The target was the phage gp6-like head-tail connector protein from Pseudomonadota.

Target sequence: MFDYKTIETLTDKIVTVEEAKNQCRVYDDYDLLYLESLIEAATEVTEKYLNRNILTSTVQIETDRPLMKLPRGLATGVNEFSYEKSIIDDGTRYVLDPTYWNFNEITGSVNVTKDGKDFLSTESPFRYRLEFTTGWSSEEVPQAIKHAILMLVSSLYENRESAAVGSGITVANIPVNHAFLLDKYKVHRIG

Starting minibinder sequence: SSEAEQAQLIQQLKSALQTLEELQEAAEGDGDDDDESEDFLEFLRELIEVIQEMIEKLEKARESQ

Backbone model:
């Protein structure tokens, strides 16, 4: 279990409002703000389902162990590895020299070197923190993810207009199948 | 965007939220407890929460104007 937070994410859009207009067959701007809001909602819930940051993001995690596979998707780089000293415990953070750890970009994992372990043995280390990057550039986002978001937007947009139709139709049109199409990109929890 | 556009957006989101809540109620009343039904309800719950938070943020922003 990791405590994490996203510090920064690309401001690009995974899908554009024009793509959403085409998907919904909307030809004017009367509902422009609504479509933008639906894109935001669909994107957020898709990220929750995938358990990952889709667009390139900087993420921080804190852990009690210095060896780990990094969460939120395949990490692309590590910016900083730091710790606090339990003897002092005043909130001061110390940066671990990069020569004391390795990042394996194939597995998305960080390992402390033998020299790093020897160094840390004198530091009373705790509250390890890693800051790393993950996610795709906007051009590299898998088309299946973009399509799932667009289909969810279209389903939400059309369901508003068809709310007066019988309840059974609404259940069949909700995008459960769109979420399950994303399974190959889903990041399962570690530990 | 104008105050009228923000008010319309909030009403559109509330209408979508009501539809999702009705769908949630129907799905819970179906009595089907298989894994696909549970995944659907969890997905729907998360979507409802996202839209509720969006509405709350918009309403707070209007109160500050």
């Amino acid at each position: 279990m990791f405590d994490y937070k996203t510090i920064e994410t690309l401001t690009d859009k995974i899908v554009t409002v024009e793509e959403a207009k085409n998907q919904c067959r909307v030809y004017d701007d009367y509902d422009l703000l609504y479509l933008e809001s639906l894109i935001e909602a669909a994107t957020e819930v898709t990220e929750k389902y995938l358990n990952r940051n889709i667009l390139t993001s900087t993420v921080q995690i804190e852990t009690d162990r210095p060896l780990m596979k990094l969460p939120r998707g395949l990490a692309t780089g590590v910016n900083e590895f730091s710790y606090e000293k339990s003897i002092i415990d005043d909130g001061t953070r110390y940066v671990l020299d990069p020569t004391y750890w390795n990042f394996n970009e194939i597995t998305g994992s960080v390992n402390v070197t033998k020299d790093g372990k020897d160094f840390l043995s004198t530091e009373s280390p705790f509250r390890y923190r890693l800051e790393f990057t993950t996610g795709w550039s906007s051009e590299e986002v898998p088309q299946a993810i973009k399509h799932a978001i667009l289909m969810l937007v279209s389903s939400l947009y059309e369901n508003r207009e068809s709310a007066a139709v019988g309840s059974g139709i609404t259940v069949a049109n909700i995008p459960v199948n769109h979420a399950f199409l994303l399974d190959k990109y889903k990041v399962h929890r570690i530990g | 965007s104008s105050e009228a556009e923000q008010a319309q957006l909030i009403q559109q989101l509330k209408s979508a939220l009501q539809t999702l809540e009705e769908l949630q109620e129907a799905a819970e009343g179906d009595g089907d407890d298989d894994d696909e039904s549970e995944d659907f309800l969890e997905f729907l719950r998360e979507l409802i929460e996202v839209i509720q938070e969006m509405i709350e943020k918009l309403e707070k922003a209007r109160e500050s104007q």

All structures and outcomes described here were predicted by a model, and none was measured in an experiment.

The first candidate made two changes in the binder's second helix, Phe40→Tyr and Leu47→Pro. Phe40 had rested against target Ile174 and Val176, and Leu47 against target Val45 and Leu156. The verdict on the pair was greatly reduced predicted binding, so the starting design stayed. Tyr40 shifted to target Val171 and Pro175, while Pro47 kept only Val45. Proline lacks the backbone hydrogen-bond donor a helix relies on, which made it the likelier cause, though neither change was tested alone.

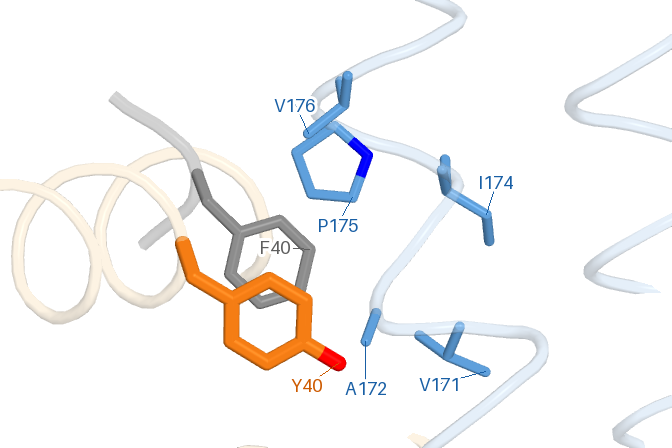
Phe40→Tyr beside target Val171, Ile174, Pro175 and Val176, with the old side chain gray, the new one orange and target residues blue. Throughout, dashed lines are the polar contacts of just the one model drawn; only those that persist from model to model count as bonds in the text.

Next came Gln8→Arg and Thr19→Ser in the first helix. Gln8 had only grazed target Tyr30 and Asp31, as Thr19 had target Asn159. Under these changes, predicted binding was better, and both were carried forward. Arg8 formed a salt bridge with target Asp31, lay against Tyr30 and hydrogen-bonded to its backbone. Ser19 hydrogen-bonded to target Asn159. Turning glancing contacts into specific polar ones probably helped at one or both sites.

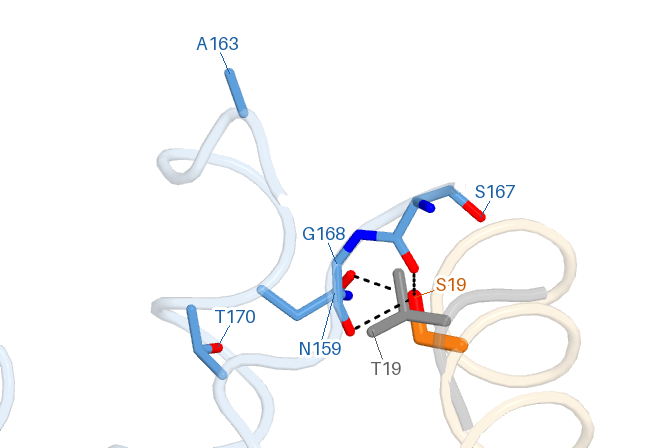
Thr19→Ser with target Asn159, Ala163 and Thr170.

The third candidate combined Ser15→Pro, Phe40→Tyr and Glu53→Asp. Ser15 had no stable partner, Phe40 touched target Pro175, and Glu53 sat near the like-charged target Glu44. When these went into the binder, predicted affinity fell, and they were dropped. Tyr40 added target Ala172 and Asp53 withdrew from the interface, but binder Asp39 came close to another acid, target Asp183. Pro15 found no partner and may have disturbed the first helix.

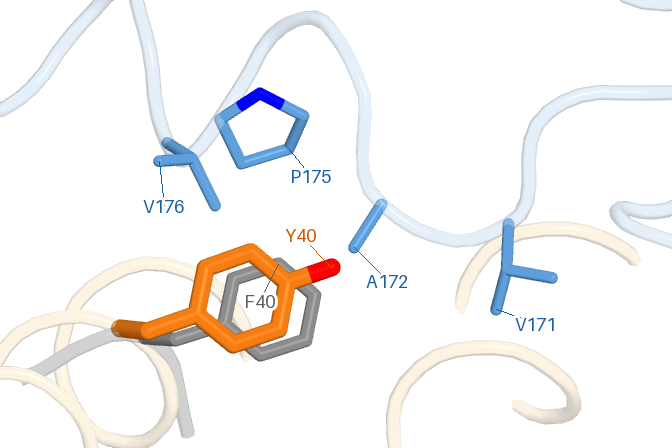
Phe40→Tyr with target Val171, Ala172, Pro175 and Val176.

Gln12→Asn, Asp39→Ser and Glu46→Leu followed. Gln12 had hydrogen-bonded to target Asp31 and leaned on Tyr34. In the second helix, Asp39 had no lasting contact, and Glu46 brushed target Val45 and Lys48. Compared with the best design so far, this binder showed a gain in predicted affinity and took its place. Asn12 kept only target Tyr34, Ser39 lightly touched target Tyr49, Ala179 and Asp183, and Leu46 settled against target Lys48 and Tyr49. Binder Glu36, Phe40 and Glu42 also gained packing. Removing an acid near target Asp183 and offering the Tyr49 ring a nonpolar neighbor were both plausible contributors.

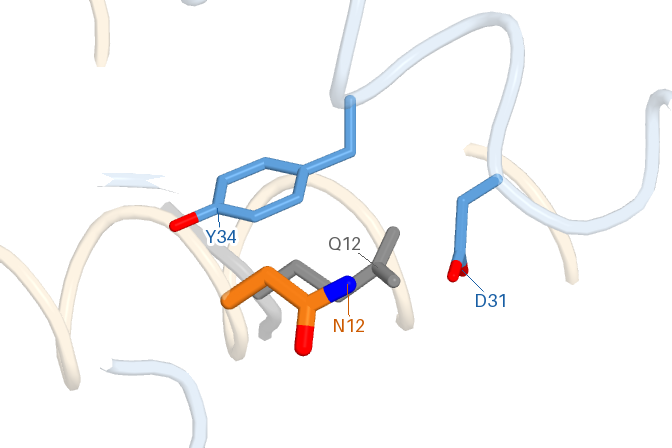
Gln12→Asn with target Asp31 and Tyr34.

The fifth candidate carried Leu9→Ile, Leu13→Tyr and Glu53→Lys. Both leucines had touched target Tyr34, with Leu9 also reaching target Leu33, and Glu53 still faced target Glu44. The substitutions were roughly neutral for predicted affinity and were not kept. Ile9 held the same partners, Tyr13 added hydrogen bonds to target Ser37, and binder Lys53 and Lys57 formed salt bridges with target Glu44 and Glu40, respectively. However, binder Leu20 and Leu23 lost their packing against target Leu156 and Val171, which may have offset the polar gains.

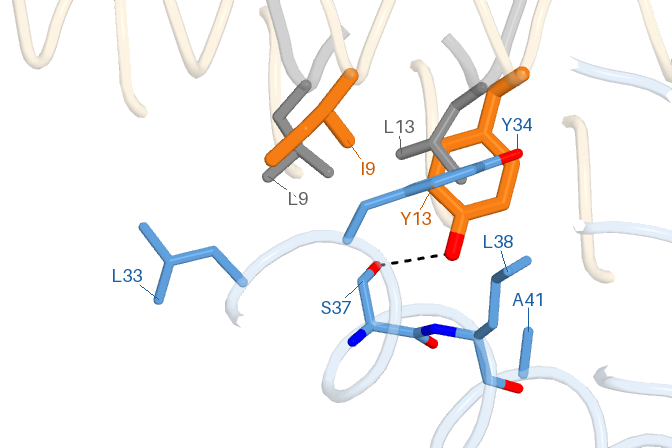
Leu13→Tyr and Leu9→Ile with target Leu33, Tyr34, Ser37 and Leu38.

Leu46→Phe and Leu47→Trp altered neighbors in the second helix. Leu46 had covered target Lys48 and Tyr49, and Leu47 target Val45, Leu152 and Leu156. In a word, the prediction was worse, and the leucines stayed. Both rings retained the old partners, with Phe46 adding target Val45 and Trp47 adding target Ala41 and Ala42, but binder Glu36 left target Phe180. The extra bulk may have shifted the helix, so that touching more residues did not mean fitting better.

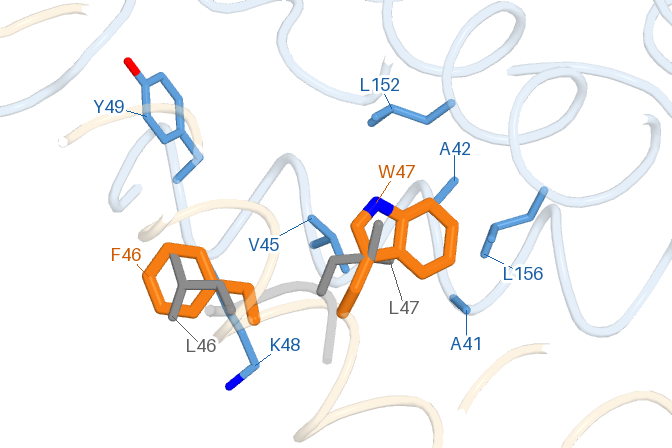
Leu47→Trp and Leu46→Phe with target Val45, Lys48, Tyr49, Leu152 and Leu156.

The seventh candidate introduced Arg8→Phe, Leu20→Phe and Glu22→Met along the first helix. Arg8 had engaged target Tyr30 and Asp31, Leu20 lay on target Leu156, and Glu22 skimmed target Ile169. The verdict was sharply reduced binding in the model, and nothing was retained. Phe20 added target Asn159 and Met22 reached target Val165. Phe8 still touched target Tyr30 but could form neither the salt bridge nor the hydrogen bond, and binder Leu9 lost target Leu33. Loosening this end of the helix probably contributed, perhaps along with crowding at binder position 20.

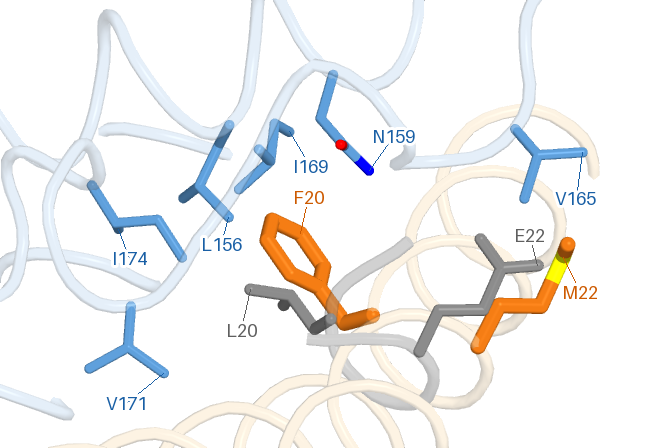
Leu20→Phe and Glu22→Met with target Leu156, Asn159, Val165 and Ile169.

Then came Arg8→Tyr, Leu20→Ile and Ser39→Ile. Arg8 and Leu20 started from the same contacts, and Ser39 lay at the edge of target Tyr49, Ala179 and Asp183. Under this set, modelled binding was far worse, and it was discarded. Tyr8 hydrogen-bonded to target Asp31, Ile20 stayed on target Leu156, and Ile39 met target Tyr49. The salt bridge was gone again, as were the links from binder Leu9 to target Leu33 and from binder Ser19 to target Asn159. Any of these losses could have mattered.

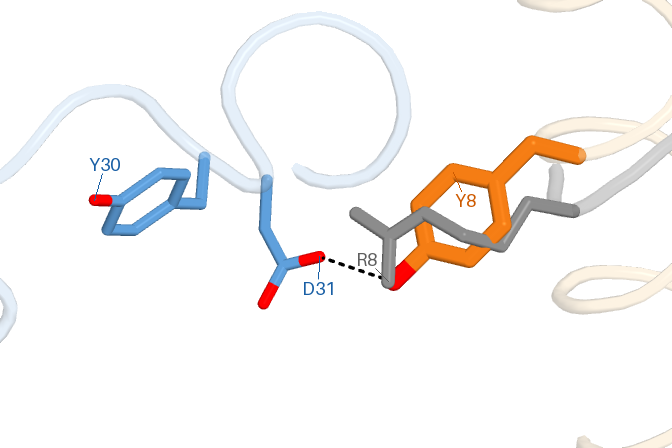
Arg8→Tyr with target Tyr30 and Asp31.

The ninth candidate contained Asn12→Val, Glu42→Tyr and Phe43→Leu. Asn12 had touched target Tyr34, while Glu42 lay against target Tyr49 and paired with Lys186. Phe43 had nestled among target Val45, Tyr49, Leu152, His178 and Ala179. With these in the binder, computed affinity fell steeply, and the best design so far stood. Val12 added target Arg160, but Tyr42 gave up the salt bridge and Leu43 kept only target His178. Leucine seemed too small for that largely nonpolar pocket, although the lost charge pair could also have contributed.

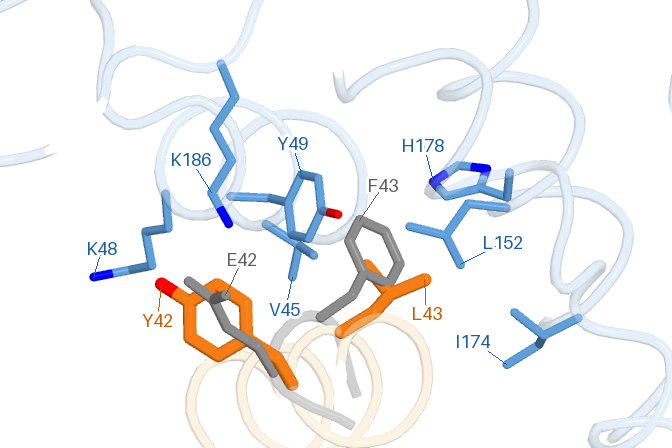
Phe43→Leu and Glu42→Tyr with target Val45, Tyr49, Leu152, His178 and Lys186.

Ala16→Tyr, Leu23→Met and Phe40→Met were tried together. Ala16 had scarcely reached target Tyr34, Leu23 rested on target Val171 and Ala172, and Phe40 on target Val176. Relative to the best design so far, this binder showed a large loss of predicted affinity and was set aside. Tyr16 contacted target Leu156, Asn159, Ile169 and Ile174, Met23 moved to target Ile174, and Met40 kept its partner. Binder Arg8 and Ser19 lost hydrogen bonds, and Leu13 came away from target Tyr34, suggesting that the bulky tyrosine had displaced the first helix.

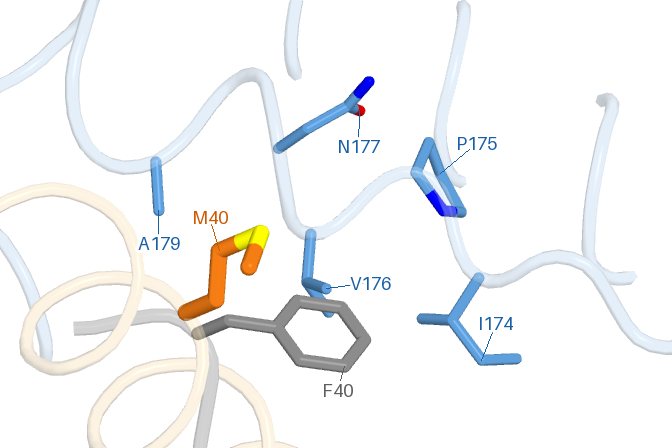
Phe40→Met with target Ile174, Pro175 and Val176.

The eleventh candidate had Asn12→Leu, Ser19→Asn and Phe40→Leu. The old residues had contacted target Tyr34, Asn159 and Val176, respectively. The substitutions left expected affinity about the same and were not adopted. Leu12 added target Arg160, Asn19 hydrogen-bonded to the backbone of target Asn159, and Leu40 made no consistent contact. Binder Ser39 gained a hydrogen bond while Arg8 lost one, so small gains and losses may have balanced.

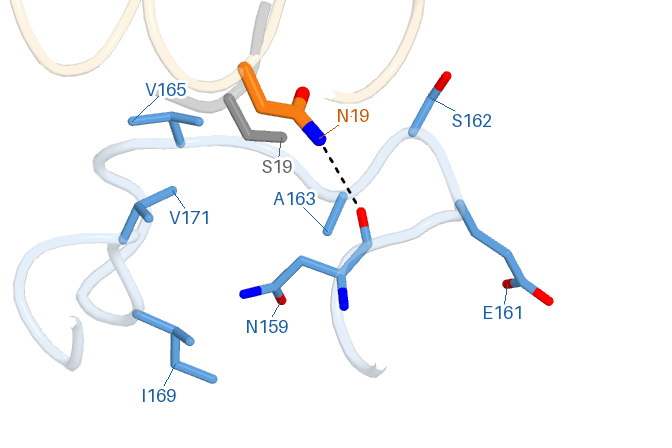
Ser19→Asn with target Asn159, Ser162 and Ala163.

Leu20→Trp and Met54→Ser altered one site on each helix. Leu20 had lain on target Leu156, and Met54 across target Ser37, Glu40 and Ala41. Summed up briefly, predicted binding was much worse, and neither change was kept. Trp20 extended to target Val171 and Pro175, Ser54 lost touch with the target, and binder Leu9 left target Leu33. Serine was probably too short to replace methionine's packing, and tryptophan may have crowded its site.

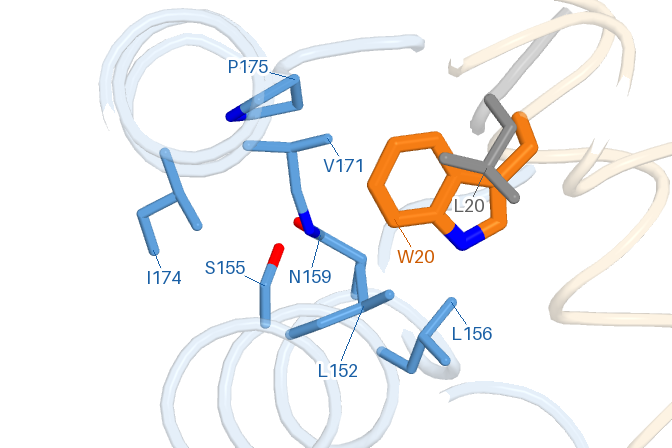
Leu20→Trp with target Leu156, Val171 and Pro175.

The thirteenth candidate paired Glu36→Arg with Phe43→Leu. Glu36 had leaned on target Phe180, and Phe43 occupied the pocket around target Tyr49 and Leu152. The computed verdict was reduced binding, and the pair was dropped. Arg36 preserved its contact, whereas Leu43 again held only target His178, and binder Ser19 lost its hydrogen bond. The repeat strengthened the inference that this pocket favored the larger aromatic ring.

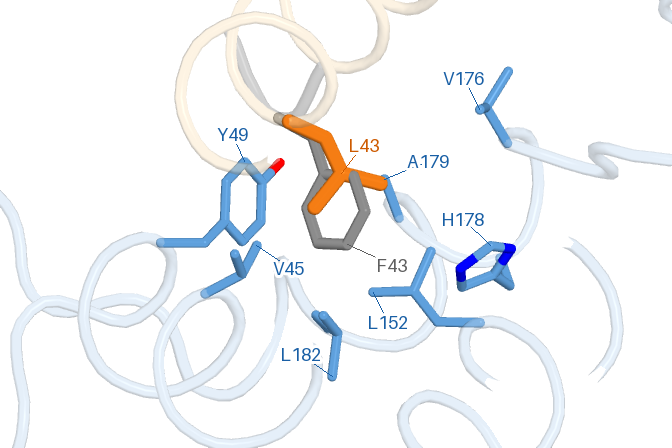
Phe43→Leu with target Val45, Tyr49, Leu152, His178 and Ala179.

Ser1→Pro, Leu20→Ala and Phe40→Gly came next. Ser1, at the binder's tip, had no regular partner, while Leu20 and Phe40 touched target Leu156 and Val176, respectively. Under these changes, predicted binding was essentially unaffected, and the best design so far remained. Pro1 met target Leu33, Ala20 lost contact, and Gly40 only grazed target Val176 and Ala179. Binder Asn12 gained a backbone hydrogen bond to target Tyr34. Either the removed side chains contributed little or the new contacts compensated.

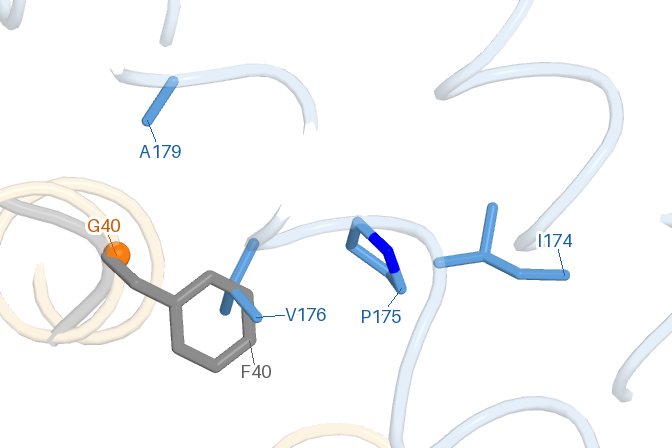
Phe40→Gly with target Ile174, Pro175, Val176 and Ala179.

The fifteenth candidate brought Glu22→Asn, Ser37→Thr and Lys57→Arg. Glu22 had just reached target Ile169, and the other two, both in the second helix, had no persistent contacts. When these were put into the binder, predicted affinity rose, and all were kept. Asn22 lay against target Ile169 and Val171 and hydrogen-bonded to the Thr170 backbone, while binder Ser19 gained a backbone-to-backbone hydrogen bond with target Ala172. Thr37 brushed target Val176, and Arg57 formed a salt bridge with target Glu40. A closer hold on the target loop and the added charge pair were both likely contributors.

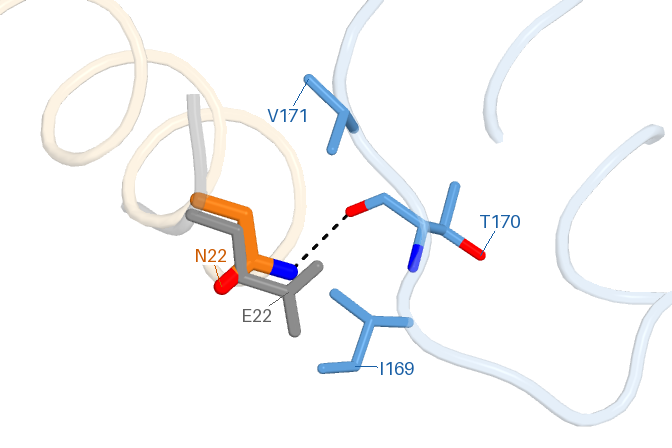
Glu22→Asn with target Ile169, Thr170 and Val171.

That candidate was the best overall, with a confidently modelled interface and far better predicted binding than the start. It carried Gln8→Arg, Gln12→Asn, Thr19→Ser, Glu22→Asn, Ser37→Thr, Asp39→Ser, Glu46→Leu and Lys57→Arg.

Final sequence: SSEAEQARLIQNLKSALQSLENLQEAAEGDGDDDDETESFLEFLRLLIEVIQEMIERLEKARESQ

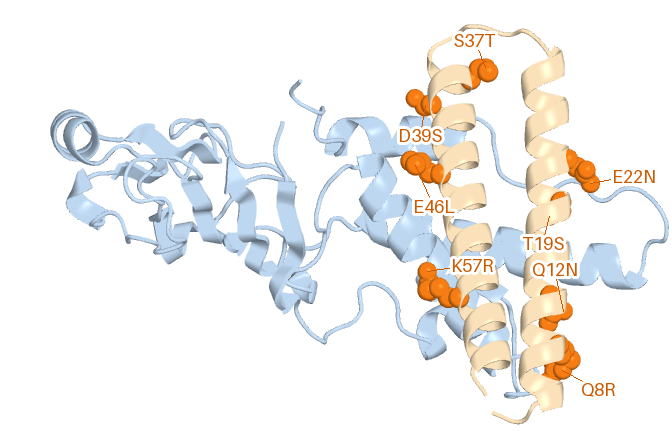
The final complex, with the target pale blue, the binder pale orange and side chains that differ from the start as orange spheres.

Because changes always came in groups, preferences at single positions remained inferences. The predictions favored a nonpolar face on the binder's second helix: aromatic Phe43 in the pocket around target Val45, Tyr49 and Leu152, medium-sized leucines at 46 and 47, and Val50 and the long Met54 near target Ala41. On the first helix, Leu9 and Leu13 covered target Tyr34, and Leu23 met the target loop around Val171.

Around this packing, they favored matched polar groups on the binder. These were arginines at 8 and 57 for target Asp31 and Glu40, an acid at 42 for target Lys186, a small neutral residue at 39 beside target Asp183, and compact hydrogen-bonding residues at 19 and 22 for target Asn159 and the loop from Ile169 to Ala172.

The predictions went against candidates that put proline within a helix, shortened binder Phe43 or Met54, replaced Arg8 with an aromatic residue, or placed bulky rings at binder positions 16, 20, 46 and 47. Smaller residues at 20 and 40 could be tolerated, and extra contacts brought no predicted benefit when established ones were lost in exchange.